# A nanobody against bacterial mannose-6-phosphate isomerase, edit by edit

The target is mannose-6-phosphate isomerase from bacteria; the sequence shown may be one domain of it.

Target sequence: MKEKMKKSNFNEDIVKLAQKNDYFRRVLLTTELSQLVVMSIQPGEDIGEETHDGIDQILSIVSGAGAAMIEGVTSPVKAGSVVVVPAGTRHNFVNTGKEPLKLYTVYAPPDHKDDTVHRTKADALTDPNEQHEE

Starting nanobody, the first baseline, with residues numbered sequentially along the chain: QVQLQESGGGLVQAGGSLRLSCKASGIVFRIKLMTWYRQAPGKERELVALILSSGSTGTVDSVKGRFTISRDNVQNTVYLEMNNLKPEDTAVYYCNARLRGSPDHYWGQGTQVTVSS

Predicted complex (target, then binder):
Amino acid sequence: MKEKMKKSNFNEDIVKLAQKNDYFRRVLLTTELSQLVVMSIQPGEDIGEETHDGIDQILSIVSGAGAAMIEGVTSPVKAGSVVVVPAGTRHNFVNTGKEPLKLYTVYAPPDHKDDTVHRTKADALTDPNEQHEE
Amino acid sequence: QVQLQESGGGLVQAGGSLRLSCKASGIVFRIKLMTWYRQAPGKERELVALILSSGSTGTVDSVKGRFTISRDNVQNTVYLEMNNLKPEDTAVYYCNARLRGSPDHYWGQGTQVTVSS
């Protein structure tokens, strides 16, 4: 099916969706050129150090407190923070707070298989569709 | 339960170096994240550096290139190597630990670093 035919029907309260999400990662929408994802990072945990070749990522913090690690530089993030990670940039995000870190993120172009759900970080680490071996 | 003990602070001249230590005891195998914060007089406590159990590290921009965080898993000790110290680095430095899946923070009592001009 052509993903372009469905994008105009997605109009949601992204803050509410991110707040309600308890899964480590849940893909909400995939189009040809972008992908919207919500995440919940447990206290003291991180997303995992990554580099996305050919993919930009925009990450917006909805609630909680954390740190963005971008090419070895660390900056605090909080509700309302947005971090733009250009393609090829080594990055990670860490929950330094007491509450789950709730966020939504956009990949351009898509990074994950459509409809991907990872209930926990452990599930993400073992998902064969998330292996970066080339 | 985790207990943290900082050491290595003191008085040093600008341009000098210090090595802070944070020794962890108790259920240390559950520690996921170790962080150094600092608090200068009249200022908010601020993030300085962190190290994840994976070994990944980060430092804030104001200390990048001057401070290095590292860990000795045999001694359960995290270090903050501070070089080219400036008067602006004067603060009480606190070690913090986060356990896997816990909302709780574990803090040490802090160690004073004073950099004279």
């Amino acid at each position: 099916m052509k993903e372009k035919m469905k994008k105009s029907n997605f109009n949601e309260d992204i803050v509410k969706l991110a707040q309600k999400n308890d899964y480590f990662r849940r893909v909400l929408l995939t189009t040809e050129l972008s992908q919207l994802v919500v995440m919940s990072i447990q206290p003291g945990e991180d997303i995992g150090e990554e580099t996305h070749d050919g993919i930009d990522q925009i990450l917006s913090i909805v609630s909680g407190a954390g740190a963005a690690m971008i090419e070895g530089v660390t900056s605090p993030v909080k509700a309302g923070s947005v971090v733009v990670v250009p393609a090829g940039t080594r990055h990670n995000f860490v929950n330094t707070g007491k509450e789950p870190l709730k966020l939504y993120t956009v990949y351009a172009p898509p990074d994950h298989k459509d409809d991907t759900v990872h209930r926990t970080k452990a599930d993400a680490l073992t998902d064969p569709n998330e292996q970066h071996e080339e | 339960q985790v207990q943290l003990q900082e050491s290595g602070g003191g008085l040093v001249q600008a341009g000098g170096s210090l090595r802070l230590s944070c020794k962890a005891s108790g259920i240390v195998f559950r520690i996921k994240l170790m962080t150094w914060y600092r608090q200068a007089p009249g200022k908010e406590r601020e993030l300085v550096a962190l190290i994840l159990s994976s070994g990944s590290t980060g430092t804030v921009d104001s200390v990048k290139g001057r401070f290095t965080i590292s860990r000795d898993n045999v001694q359960n000790t995290v270090y903050l190597e501070m070089n080219n110290l400036k008067p602006e680095d004067t603060a009480v430095y606190y070690c913090n630990a986060r356990l896997r899946g816990s909302p709780d923070h574990y803090w040490g009592q802090g160690t004073q670093v004073t950099v004279s001009s």

Every structure and ranking described here is a computed estimate, not a measurement, and only experiments could confirm the binding effects.

## L52F and T59I

The first candidate carries two edits in CDR2, L52F and T59I. It ranks far lower than the baseline and is expected to reduce affinity strongly, so the baseline stays as it is. In the baseline, L52 rests against the target's D46 and V94, while T59 forms a backbone-to-backbone hydrogen bond with the target's T74. With both edits in place, the model settles on no dependable placement, so there are no new contacts to read. Phenylalanine is bulkier than leucine and may not fit the space L52 fills, but the pair cannot show which edit does the harm.

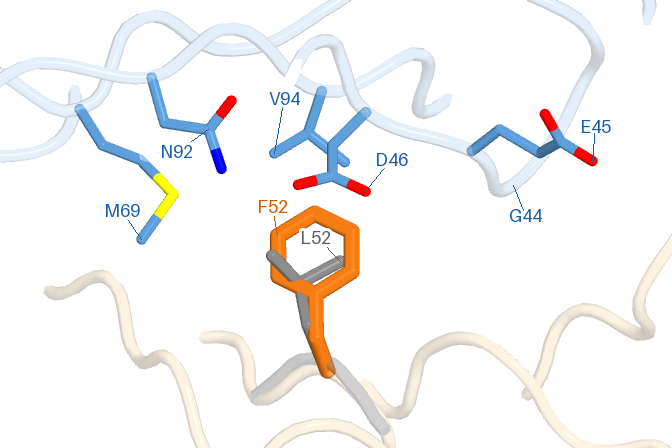
Close-up of L52F, with the old side chain in gray, the new one in orange and target residues including D46, M69 and V94 in blue; the variant is laid onto the earlier design's pose. The close-ups each come from a single predicted structure, whose polar contacts are dashed; the discussion ignores those that don't recur across predictions.

## L33F and L52P

Here L33F in CDR1 joins L52P in CDR2. The candidate is expected to reduce affinity, ranking far below the baseline, which is kept. L33 normally sits against the target's V94 and T96, and L52 against D46 and V94, so the edits alter two neighboring leucines that share V94. Again the modelled complex has no trustworthy pose. One possible reason is that proline, smaller and more rigid than leucine, fills the space at 52 poorly; L33F may contribute as well.

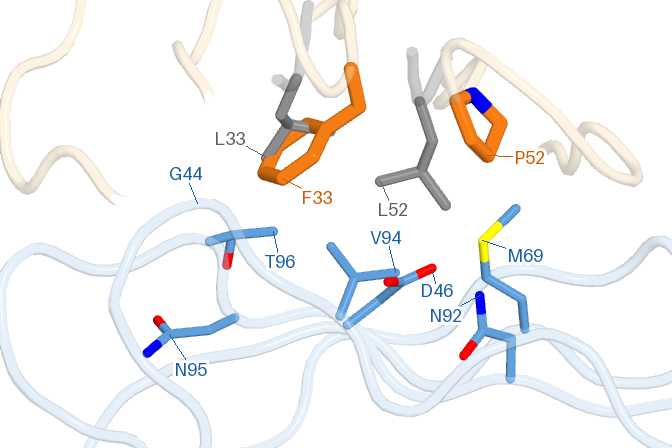
Close-up of L33F and L52P near target residues D46, V94 and T96.

## G101Y

This candidate makes a single edit in CDR3, G101Y. It ranks far lower, with affinity expected to fall sharply, and the baseline is unchanged. G101 only grazes the target's P43, so little contact is at stake in the glycine itself. Yet with tyrosine there, the binder is no longer placed with confidence. Because the edit stands alone, the drop belongs to it. The likely trouble is size: a large aromatic ring arrives where there had been no side chain at all.

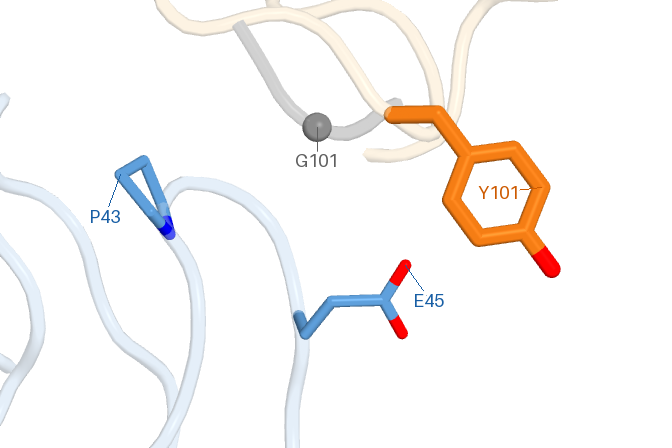
Close-up of G101Y near target residues P43 and E45.

## L99N and R100K

Two neighboring CDR3 residues change together in this candidate: L99N and R100K. It ranks level with the baseline, and affinity is expected to stay about the same, so neither edit is carried forward. L99 lightly touches the target's P43; N99 does the same and also reaches G44. R100 has only a slight contact with the target's E45, whereas K100 rests more firmly against it. G101 also gains a backbone-to-backbone hydrogen bond with P43. Lysine keeps arginine's positive charge, which plausibly suits the negative E45, though the extra contacts bring no predicted gain.

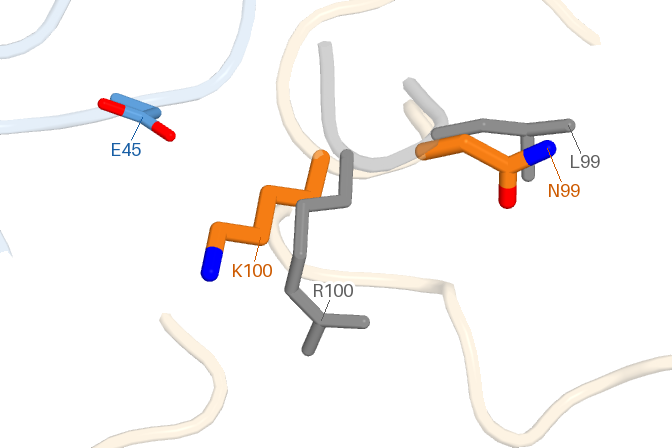
Close-up of L99N and R100K near target residue E45.

## L52G and R98N

The edits are L52G in CDR2 and R98N in CDR3. Together they put the candidate far below the baseline, with a large expected loss of affinity, and the baseline stands. L52 covers the target's D46 and V94. R98 lies against G44, and its side chain hydrogen-bonds to the backbone of T96 and G97. The edited complex has no reliable pose. Glycine offers no side chain to replace leucine's packing, and asparagine is shorter than arginine, so either edit could weaken the interface; the pair does not separate them.

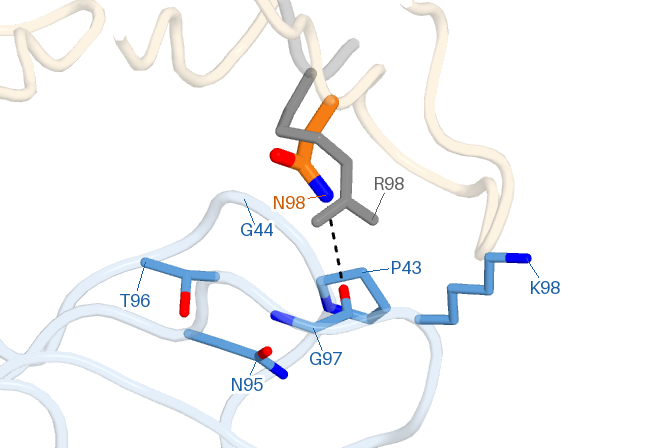
Close-up of R98N near target residues G44, T96 and G97.

## L33N and P103Y

This candidate combines L33N in CDR1 with P103Y in CDR3. It is expected to reduce affinity and ranks far lower, leaving the baseline in place. L33 makes nonpolar contact with the target's V94 and also meets T96; P103 merely skims P43 and K98. No confident arrangement emerges after the edits. Polar asparagine is probably a poor substitute for leucine beside V94, but tyrosine at 103 might also be to blame.

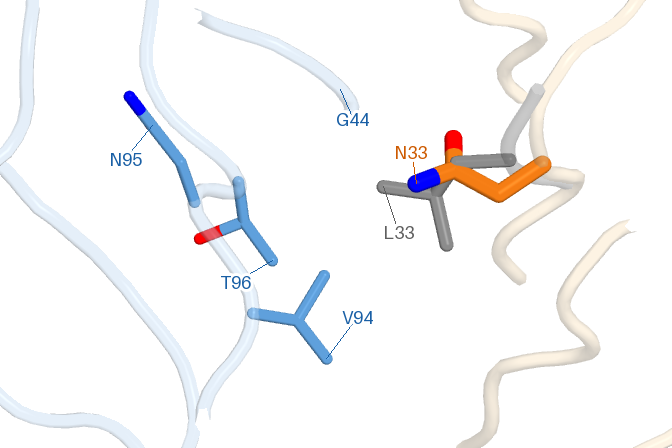
Close-up of L33N near target residues V94 and T96.

## T57A and H105Q

T57A in CDR2 and H105Q in CDR3 are edited together. The candidate ranks higher than the baseline and is expected to enhance affinity, so both edits are carried forward. T57 has a light contact with the target's M69; A57 keeps it and adds one with G72. H105 rests against K98, while Q105 touches K98 and T96 only lightly. Elsewhere, L47 now meets the target's T74, S56 hydrogen-bonds to E49, and T59 gains a backbone-to-backbone hydrogen bond with G72, although L33 loses its contact with T96. These shifts may explain the gain, but credit cannot be divided between the edits.

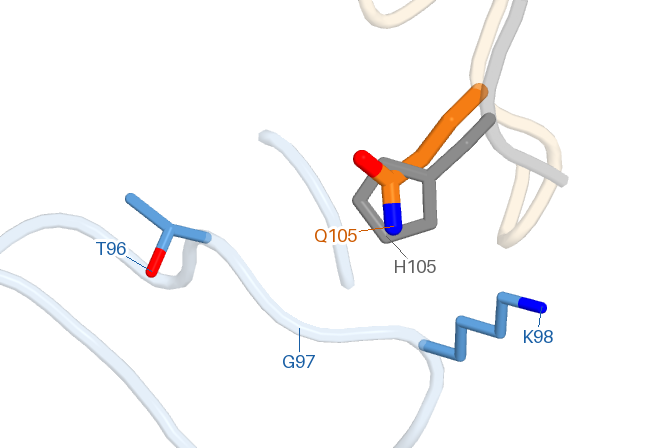
Close-up of H105Q near target residues T96, G97 and K98.

## G101D and S102H

Against the new baseline, this candidate changes two adjacent CDR3 residues, G101D and S102H. Its rank is much the same, with no real change in affinity expected, and the baseline is retained. G101 and S102 have only slight contacts, with the target's E45 and P43 respectively. D101 and H102 have no steady contact, and L47 also loses its packing against T74. The likely reading is that these light touches contribute little. Aspartate would in any case be a doubtful partner for E45, since both are negatively charged.

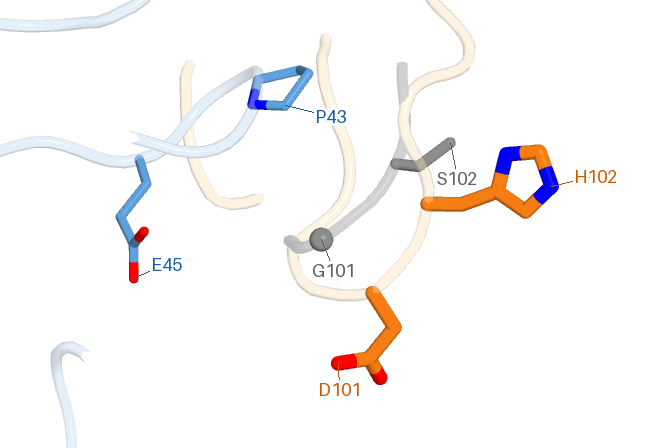
Close-up of G101D and S102H near target residues P43 and E45.

## A57G and G58I

Two adjacent CDR2 positions are edited, A57G and G58I. The candidate ranks far lower and is expected to reduce affinity substantially; A57 and G58 remain in the baseline. Both residues lightly touch the target's M69 and G72, and G58 also touches T74. The model finds no dependable pose for the edited binder. Isoleucine adds considerable bulk where glycine had none, a plausible source of trouble, although A57G is not ruled out.

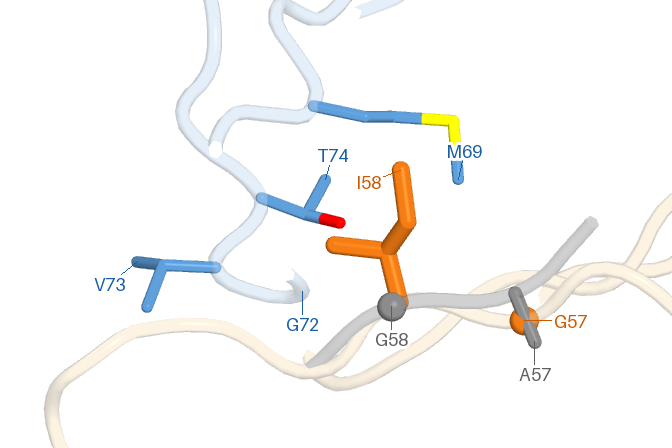
Close-up of A57G and G58I near target residues M69, G72 and T74, with the variant laid onto the earlier design's pose.

## L50D and G58R

This candidate pairs L50D with G58R, both in CDR2. Affinity is expected to drop markedly, and the rank is far below the baseline, which does not change. L50 packs against the target's M69 and T74, while G58 lightly touches M69, G72 and T74. After the edits there is no pose to rely on. Aspartate places a negative charge where leucine had met nonpolar M69, a likely mismatch, but the long, charged arginine at 58 may matter too.

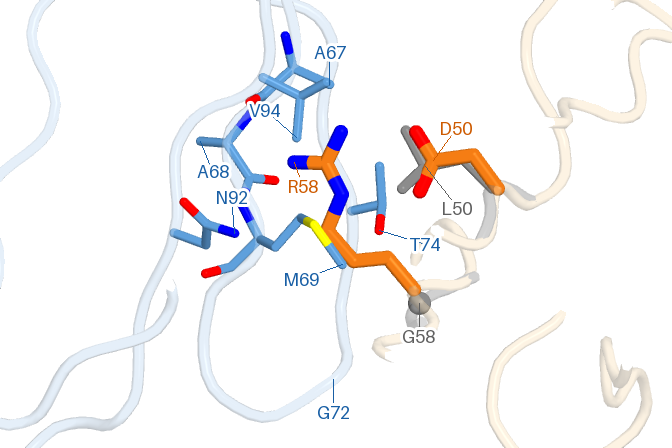
Close-up of L50D and G58R near target residues M69, G72 and T74, with the variant laid onto the earlier design's pose.

## R98I

A lone CDR3 edit, R98I, defines this candidate. It ranks far higher and is expected to enhance affinity strongly, so I98 enters the baseline. R98 had lain against the target's G44 and T96, with side-chain hydrogen bonds to the backbone of T96 and G97. I98 gives up those bonds but rests against P43, G44 and T96. L33 also gains contact with G44 and T96. There are costs: K32 loses its salt bridge with D46, though it now meets G44, L47 loses T74, and S56 loses its hydrogen bond to E49. The gain probably reflects isoleucine's compact, nonpolar side chain suiting a surface that includes P43.

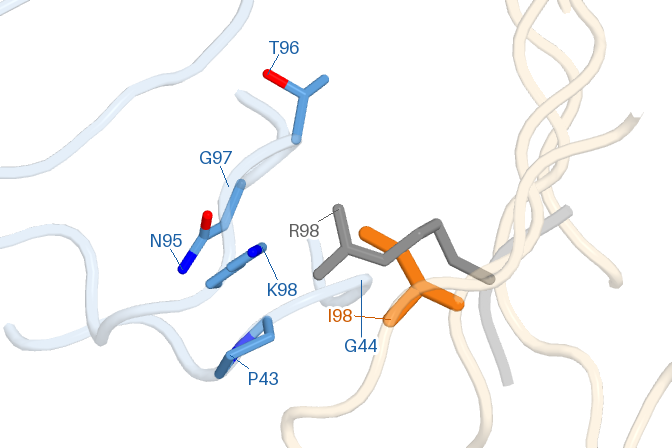
Close-up of R98I near target residues P43, G44 and T96.

## A57L and I98T

The edits here are A57L in CDR2 and I98T in CDR3. The candidate ranks about equal to the baseline, with affinity expected to hold steady, and neither edit is kept. L57 touches the target's M69 as lightly as A57 did. T98 still rests against P43 and G44 but loses T96, while P103 gains contact with K98. Threonine is close to isoleucine in size, which may be why it is tolerated, though A57L could be masking a small effect.

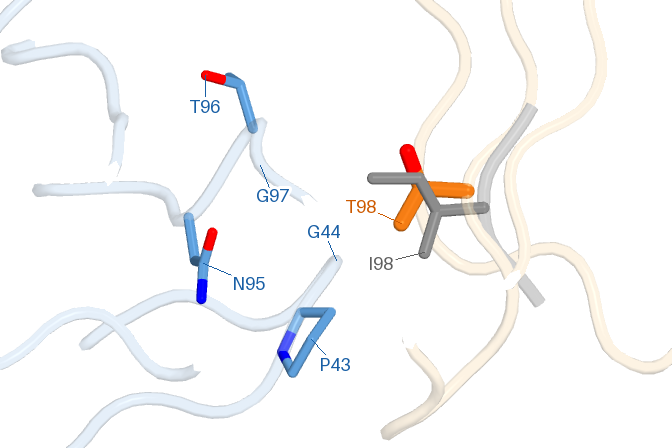
Close-up of I98T near target residues P43, G44 and T96.

## G58Y and I98A

G58Y in CDR2 comes with I98A in CDR3. This candidate ranks far lower and is expected to reduce affinity, so the baseline is untouched. Y58 looks productive on its own terms: it hydrogen-bonds to the target's E49 and packs against M69 and T74, which G58 only brushes. A98, however, keeps just a faint contact with G44, where I98 had covered P43, G44 and T96, and K32 loses E45. Alanine is probably too small to replace isoleucine, but harm from Y58 cannot be excluded.

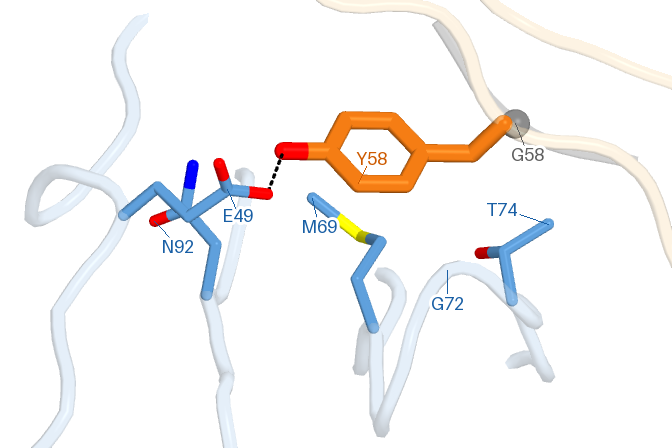
Close-up of G58Y near target residues E49, M69 and T74.

## V28I and K32S

Both edits, V28I and K32S, lie in CDR1. The candidate ranks higher than the baseline and is expected to enhance affinity, so both are carried forward. Residue 28 has no steady target contact before or after, so the contacts offer no explanation for V28I. K32 rests against the target's G44 and E45; S32 touches nothing steadily. Meanwhile R100 comes to rest against E45, and G101 forms a backbone-to-backbone hydrogen bond with P43. R100's positive charge plausibly suits negative E45 and may offset the lost lysine contact, but the two edits are not separated.

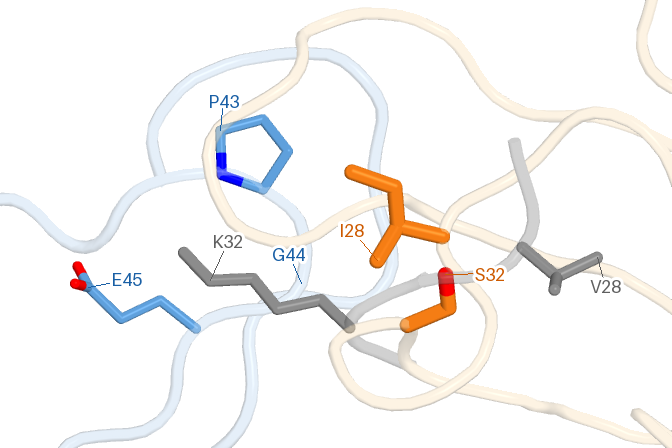
Close-up of V28I and K32S near target residues P43, G44 and E45.

## S56P and G58K

This candidate edits CDR2 twice, S56P and G58K. It ranks far lower, affinity is expected to fall heavily, and the baseline keeps S56 and G58. S56 lightly touches the target's E49 and M69, and G58 touches M69 and T74. The edited complex has no convincing pose. Lysine is long and charged where glycine had no side chain, a likely strain, though proline's rigidity could also contribute.

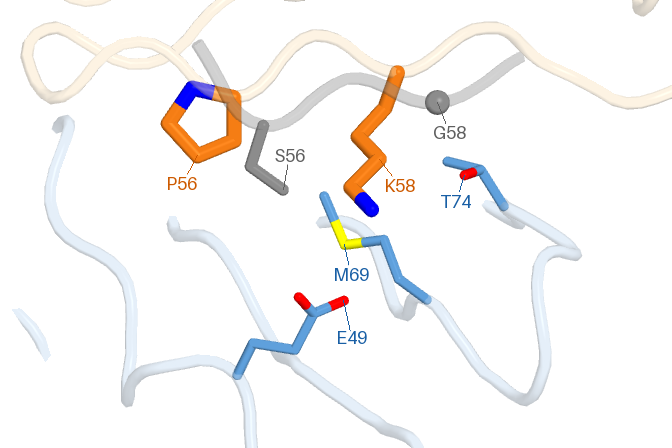
Close-up of S56P and G58K near target residues E49, M69 and T74.

## The overall best design

The best design is the baseline reached with V28I and K32S, which also carries T57A, R98I and H105Q. It ranks far higher than the starting nanobody, and its predicted interface is confident.

Final sequence: QVQLQESGGGLVQAGGSLRLSCKASGIIFRISLMTWYRQAPGKERELVALILSSGSAGTVDSVKGRFTISRDNVQNTVYLEMNNLKPEDTAVYYCNAILRGSPDQYWGQGTQVTVSS

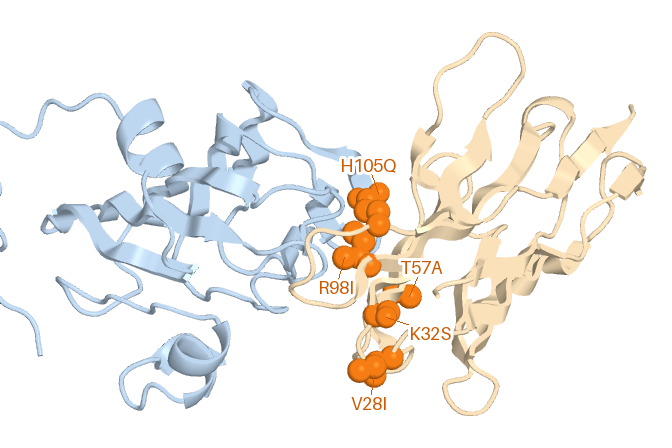
The whole final complex, with the target in pale blue, the binder in pale orange, and side chains that differ from the start shown as orange spheres.

## What this target wants from a binder

The predictions favor a nonpolar core. In the final model, L33 meets the target's G44, V94 and T96, L50 meets M69 and T74, and L52 meets D46 and V94. Every replacement tried at these leucines ranks far lower, whether larger, smaller, polar or charged, but always alongside another edit, so keeping leucine is a sensible default rather than a proven rule.

Position 98 favors a mid-sized side chain with some nonpolar surface against P43 and G44. Isoleucine has the clearest support, since it was tested alone; threonine appears tolerated, while asparagine and alanine appear in poor candidates with other edits. Nearby, a positive residue at 100 suits the target's E45, and both arginine and lysine can make that contact.

Glycine looks safest at 58: isoleucine, arginine, tyrosine and lysine all accompany large predicted losses, though never alone. At 101, tyrosine is the clear thing to avoid, while aspartate seems tolerated. T59 joins the target's T74 through its backbone, so that strand-like pairing is worth preserving. Q105 hydrogen-bonds to the backbone of T96 and rests against K98, and serine at 32 appears acceptable, but both arrived with partner edits and deserve testing alone.